The starting design is a 121-residue nanobody with no settled position on its target, a GntR family transcriptional regulator from Bacillus (possibly just one domain of it). All structures and binding outcomes here are computed, not measured in the lab.

Target sequence: MELFKRTNLDKTELLLLYIMKELEADKAPVKLSYNQLQDYLRANRNTTSKAIKGLKEQGLLSVTVGQGKASNTYQLILGTKV

Starting design: EVQLVESGGGLVKPGGSLRLSCAASGFTISTYVMAWFRQAPGKEREFVSAITLRDYPAYVDSVKGRFTISRDNAKNSLYLQMNSLRAEDTAVYYCAARRATAKSIWDIDYWGQGTLVTVSS

In silico complex, binder last:
């Protein structure tokens, strides 16, 4: 729960951060569909999009948009690499 | 002209504490991810800590629980409280600013000149 304390992240943003950490998106970019993200978050598309935007706006998440029907690629930017 | 000016470095014994400050001018830190890096003699610069626009902190594992990053947007300043210092913390410490849209913590827009921290008996 350390990630929860002393931040302005809401609960969906915190859950998204946890999901991306579990998928090791801080070590290598991870390709995920919106359906996968909605399933992980147990949230509709609008709520999922808002959480992604929130993490992007503060510099925690980088999103590379997929071409055509391709899924987006997500990378956490936490600075844990030596 | 943009400047980041670190202060607060010095000589301290193991187990001691120091507080580093970084004063920014020429830009507003509130829209940046602010960070501390360090470089020991003969080694590559390494990430230490960062704080996001909404005050989410991150730390390298070796300093977790000992170092605390903070910032004061009203004073346009970044801080690093360093407790329980060890010889391995000896390095030049650099203040850095990264735009929020950068894709890497190493994609730094502005660097400070550095302040020396020496932890020695």
């Amino acid at each position: 729960m350390e990630l929860f304390k002393r931040t302005n992240l809401d609960k969906t943003e915190l859950l998204l951060l946890y999901i991306m950490k579990e998928l090791e998106a801080d070590k290598a970019p991870v390709k995920l569909s919106y359906n996968q993200l909605q399933d992980y978050l147990r949230a509709n598309r609008n709520t999922t999009s808002k959480a992604i935007k929130g993490l992007k706006e503060q510099g925690l998440l980088s999103v590379t948009v997929g071409q055509g029907k391709a899924s987006n690629t997500y990378q956490l930017i936490l600075g844990t690499k030596v | 002209e943009v400047q980041l000016v670190e202060s607060g470095g010095g000589l301290v014994k193991p187990g001691g504490s120091l507080r580093l400050s970084c004063a920014a001018s020429g830009f507003t830190i509130s829209t940046y991810v602010m960070a501390w890096f360090r470089q020991a003699p003969g080694k590559e610069r390494e990430f230490v800590s960062a704080i996001t626009l909404r005050d989410y902190p991150a730390y390298v594992d070796s300093v977790k629980g000992r170092f605390t990053i903070s910032r004061d947007n009203a004073k346009n300043s970044l801080y690093l409280q360093m407790n329980s210092l060890r010889a391995e913390d000896t390095a030049v410490y650099y203040c850095a600013a990264r735009r929020a849209t950068a894709k890497s913590i190493w994609d730094i827009d502005y660097w400070g000149q550095g302040t020396l921290v020496t932890v020695s008996s």

Numbering runs sequentially along each chain, without an antibody scheme. Each round changes the best binder so far, called the template.

## Round 1: D55E+I105V

Does D55E+I105V impair binding? No, predicted binding improves, and a defined pose emerges. In the binder's CDR2 loop, the longer E55 reaches a salt bridge with target R6. In CDR3, the compact V105 rests against target I77 and G79. Either change could be responsible, and both enter the template.

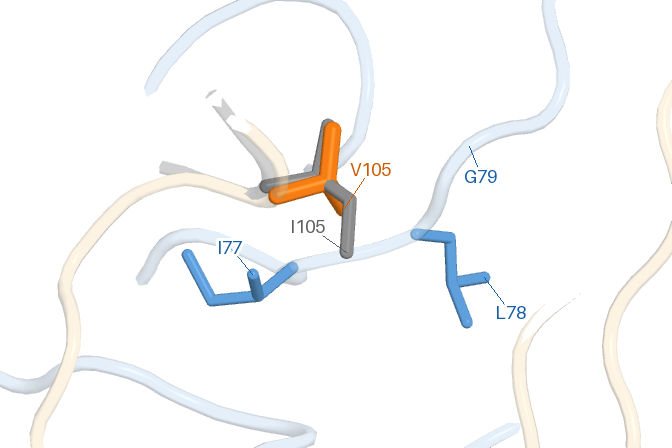
I105V beside target I77, L78 and G79, with the old side chain gray, the new one orange and target residues blue. Dashes in these pictures mark polar contacts in a single prediction; the discussion ignores those that don't recur across predictions.

## Round 2: R54K+Y56G

Is R54K+Y56G likely to make the binder stickier? No, it is predicted to be far less sticky, with no reliable pose. In the template's CDR2, R54 forms a salt bridge with target E13 and backbone hydrogen bonds to N8 and Q58, while binder Y56 lies against target L9, L17 and L60. Lysine keeps the charge, but glycine leaves nothing to cover those leucines.

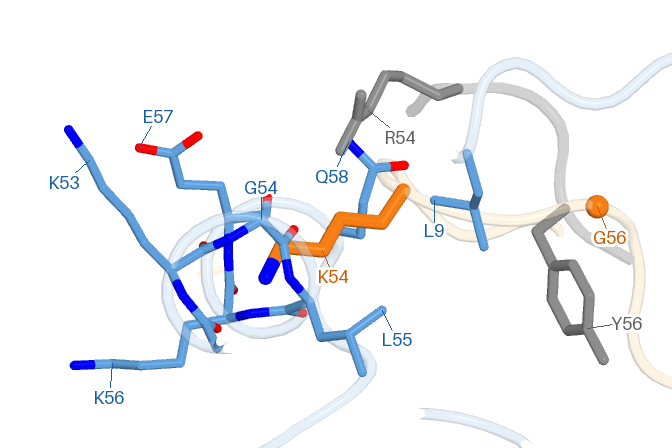
R54K+Y56G overlaid on the template's pose, near target L9 and Q58.

## Round 3: Y59N+V105L

Real talk, is Y59N+V105L bad news? Yes, predicted binding suffers and the pose becomes uncertain. Y59 in CDR2 only grazes target K5, whereas binder V105 fits against target I77 and G79. Leucine may be too large there, though losing the tyrosine could also matter.

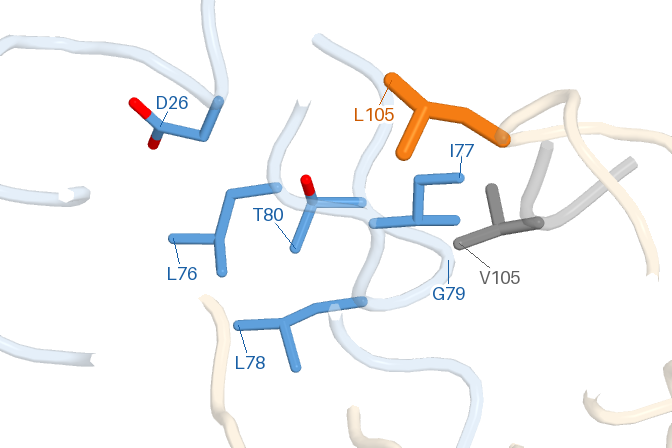
V105L beside target I77, L78 and G79.

## Round 4: P57Q+R98H

Were the binder to carry P57Q+R98H, how would it fare? Far worse than the template, the prediction says, with no clear placement. P57 in CDR2 has no steady contact, but R98 in CDR3 hydrogen-bonds to the backbone of target G59. Histidine is probably too short to do the same.

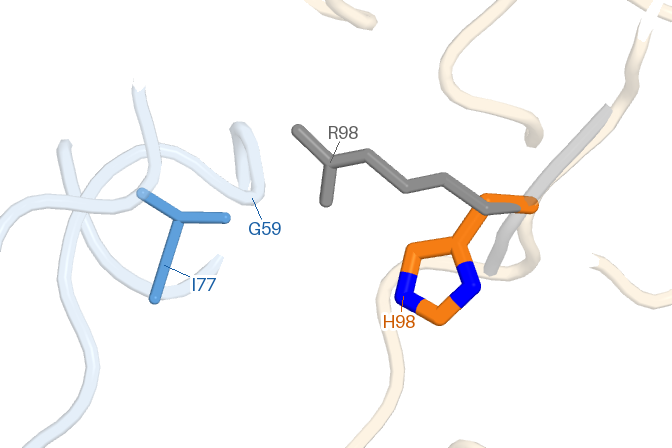
R98H overlaid on the template's pose, near target G59 and I77.

## Round 5: R54G+Y56L

Does R54G+Y56L impair binding? Yes, modelled binding drops sharply and the pose is unresolved. Glycine cannot replace arginine's salt bridge to target E13. Leucine stays hydrophobic, but may cover the target's leucine patch less well than a tyrosine ring.

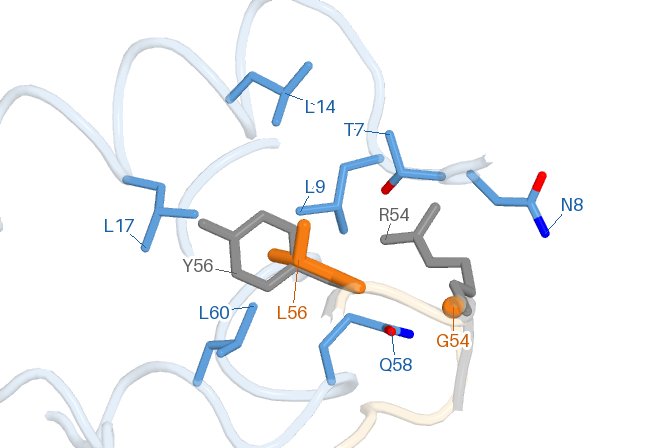
R54G+Y56L overlaid on the template's pose, near target N8, L9, L17 and L60.

## Round 6: L53Y+Y59F

Is L53Y+Y59F likely to make the binder stickier? No, expect it to be much less sticky, without a definite pose. L53 in CDR2 leans on target Q58, where a bulky ring may not fit. The other change removes only a hydroxyl from a residue brushing target K5.

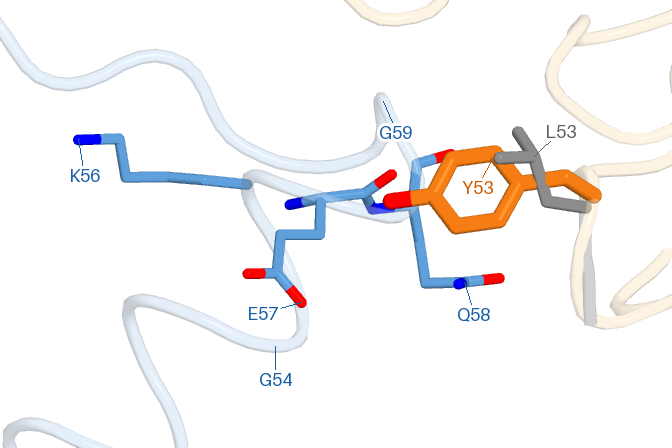
L53Y overlaid on the template's pose, near target E57 and Q58.

## Round 7: R54Q+K103F

Is R54Q+K103F bad news for binding? Yes, predicted binding suffers badly, and no firm pose remains. Neutral glutamine cannot form R54's salt bridge with target E13. K103 in CDR3 only skims target S62 and I77, so position 54 is the likelier cause.

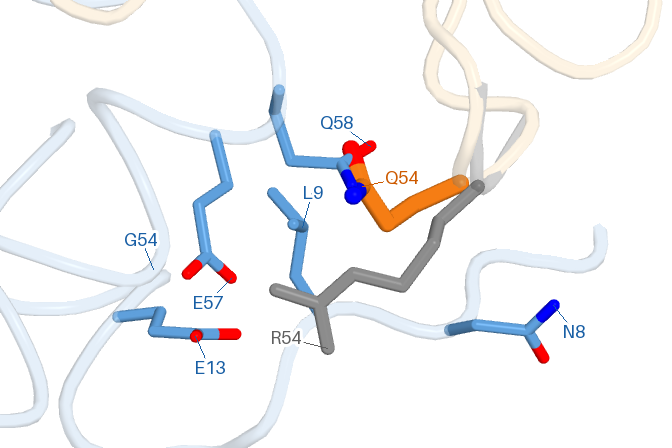
R54Q overlaid on the template's pose, near target N8, E13 and Q58.

## Round 8: Y56W+A100H

How would a binder with Y56W+A100H fare? It is predicted to do much worse, with its placement in doubt. Tryptophan may overfill Y56's spot on the target leucines. Alternatively, histidine may crowd the target's K56 to G59 stretch, which the small A100 in CDR3 just brushes.

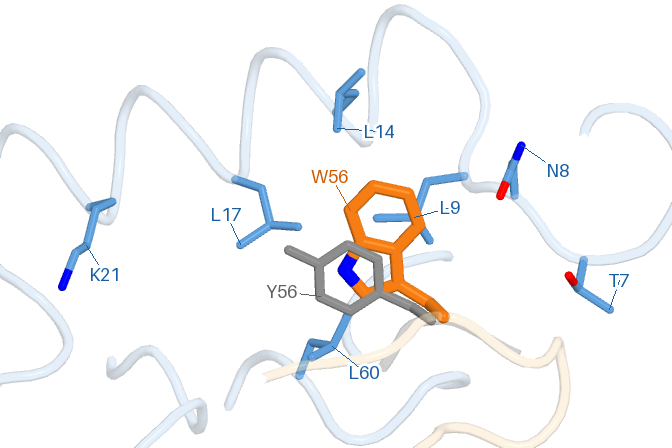
Y56W among target L9, L14, L17 and L60.

## Round 9: L53T+R98F

Does L53T+R98F impair binding? Yes, severely in the prediction, leaving no dependable pose. Threonine offers target Q58 less nonpolar surface than leucine does, and a phenylalanine side chain cannot donate arginine's hydrogen bond to target G59. Either loss could explain the drop.

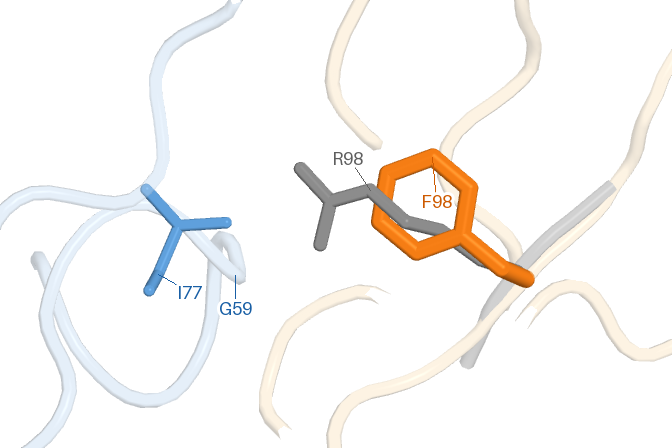
R98F overlaid on the template's pose, near target G59 and I77.

## Round 10: R54F+A100R

Is R54F+A100R likely to make the binder stickier? No, it is modelled as far less sticky and cannot be placed reliably. Phenylalanine gives up the charge pairing with target E13, while arginine puts a long, positive side chain where alanine sits close to target K56.

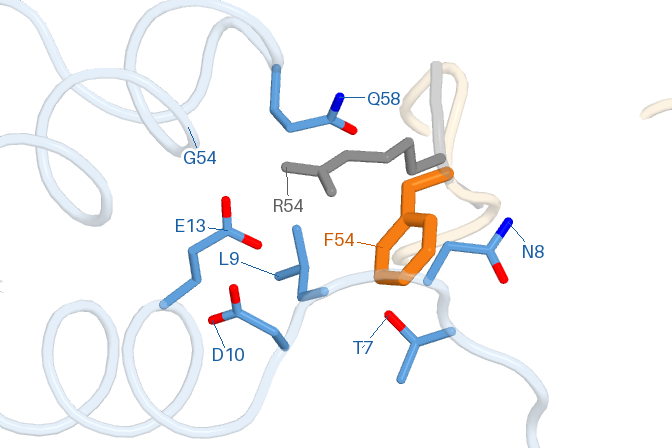
R54F overlaid on the template's pose, near target N8, E13 and Q58.

## Round 11: P57E+A58V

Real talk, is P57E+A58V bad news? No, good news: predicted binding rises, and both CDR2 changes join the template. Binder A58 hardly reaches target L78, but the larger valine packs against it, a plausible hydrophobic gain. Binder position 57 has no steady contact before or after. Nearby, binder L53 gains a backbone hydrogen bond to target Q58.

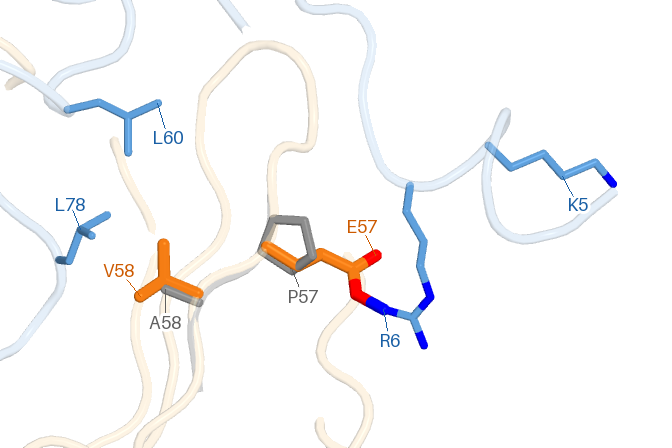
P57E+A58V near target K5, R6, L60 and L78.

## Round 12: T101D+S104D

Were the binder to carry T101D+S104D, how would it fare? Far worse than the template, by prediction. These CDR3 contacts explain little: position 101 still has no steady partner, and 104 still grazes target I77. Binder L53 does lose its hydrogen bond to target Q58, so the added negative charges may shift the loops.

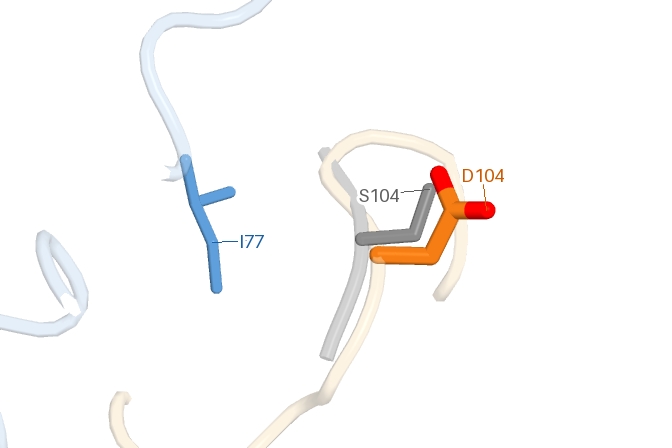
S104D beside target I77.

## Round 13: T52V+I108V

Does T52V+I108V impair binding? No, computed binding improves, and both changes are kept. T52 in CDR2 hydrogen-bonds to target Q58 and nestles against Q58 and L60. The similarly shaped valine gives up that bond but keeps the packing, perhaps suiting the leucine better. Binder R54 also gains a backbone hydrogen bond to target T7 and contact with L9. Position 108 in CDR3 has no steady contact either way, though it could act indirectly.

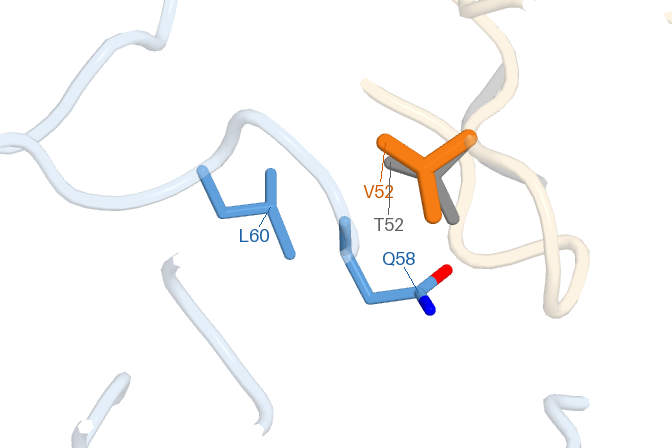
T52V beside target Q58 and L60.

## Round 14: L53V+E57D

Is L53V+E57D likely to make the binder stickier? No, it is predicted to be far less sticky. Binder V53 keeps the backbone hydrogen bond to target Q58. Binder D57 turns a faint contact with target K5 into a salt bridge and a backbone hydrogen bond, and binder Y56 gains contacts with target E2 and K5. These additions do not explain the loss.

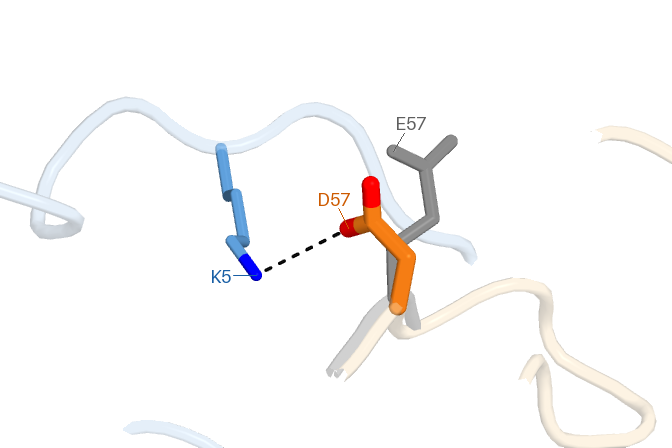
E57D beside target K5.

## Round 15: Y59K+A100T

Is Y59K+A100T bad news for binding? Yes, modelled binding falls steeply and the pose becomes unclear. Both original residues touch the target only lightly. Lysine may be repelled by target K5, and branched threonine may need more room than alanine beside target K56 to G59.

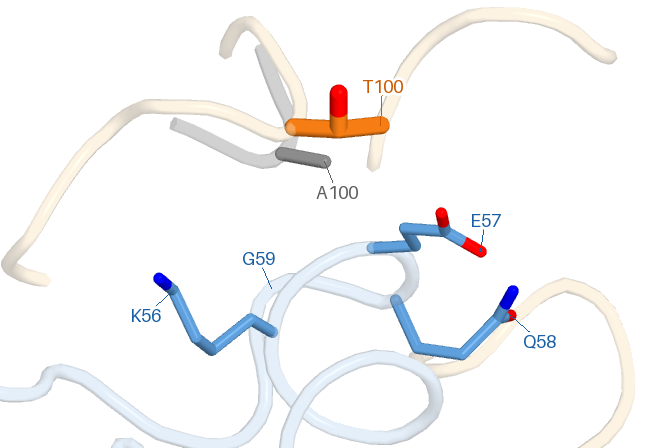
A100T overlaid on the template's pose, near target K56, E57, Q58 and G59.

## Round 16: K103G+S104D

How would a binder with K103G+S104D fare? It is expected to do much worse than the template. The light contacts with target S62 and I77 persist, offering no explanation. As in round 12, which shares S104D, CDR3 becomes more negative, but neither round isolates that change.

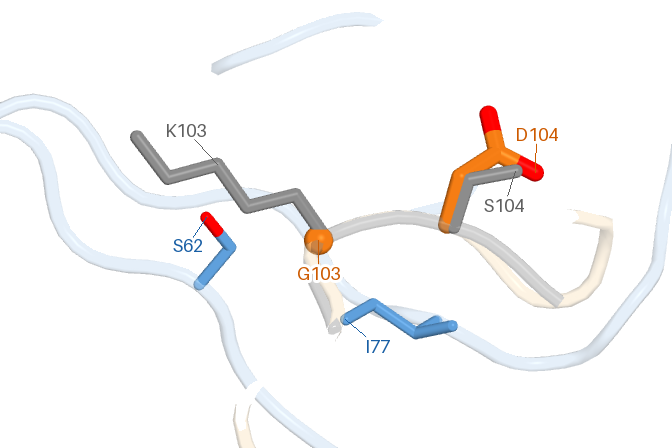
K103G+S104D near target S62 and I77.

## Round 17: V52Q+R54L

Does V52Q+R54L impair binding? Yes, predicted binding is greatly impaired, with no convincing pose. Glutamine is longer and more polar than the valine seated on target Q58 and L60, and leucine cannot supply arginine's charge to target E13.

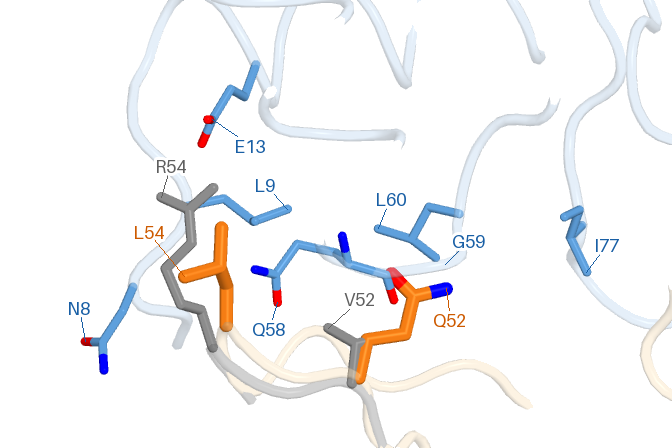
V52Q+R54L overlaid on the template's pose, near target E13, Q58 and L60.

## What this target wants

The best design comes from round 13 and carries T52V+D55E+P57E+A58V+I105V+I108V. Its predicted binding is far better than the starting design's, with moderate confidence in the interface.

Final design: EVQLVESGGGLVKPGGSLRLSCAASGFTISTYVMAWFRQAPGKEREFVSAIVLREYEVYVDSVKGRFTISRDNAKNSLYLQMNSLRAEDTAVYYCAARRATAKSVWDVDYWGQGTLVTVSS

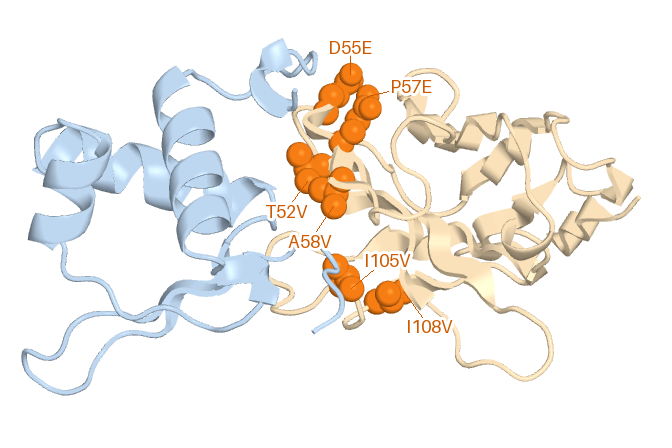
The final complex, with the target pale blue, the binder pale orange and side chains that differ from the start as orange spheres.

The predictions favor an interface led by CDR2. Binder R54 pairs with target E13 while its backbone bonds to T7, N8 and Q58. Binder Y56 covers target L9, L14, L17 and L60. Compact hydrophobic side chains suit the surrounding sites: binder V52 on target Q58 and L60, V58 on target L78, and V105 on target I77 and G79. The long side chain of binder R98 reaches the backbone of target G59.

The framework helps too, with F47 against target G79, and E46 and K64 forming salt bridges to target K81 and E2, respectively. Binder E55's early salt bridge is not among the final contacts.

Because changes always come in pairs, advice on any one position is an inference. Still, the predictions favor keeping the binder's L53, R54, Y56, Y59 and R98, leaving position 100 small, and avoiding extra negative charge in CDR3.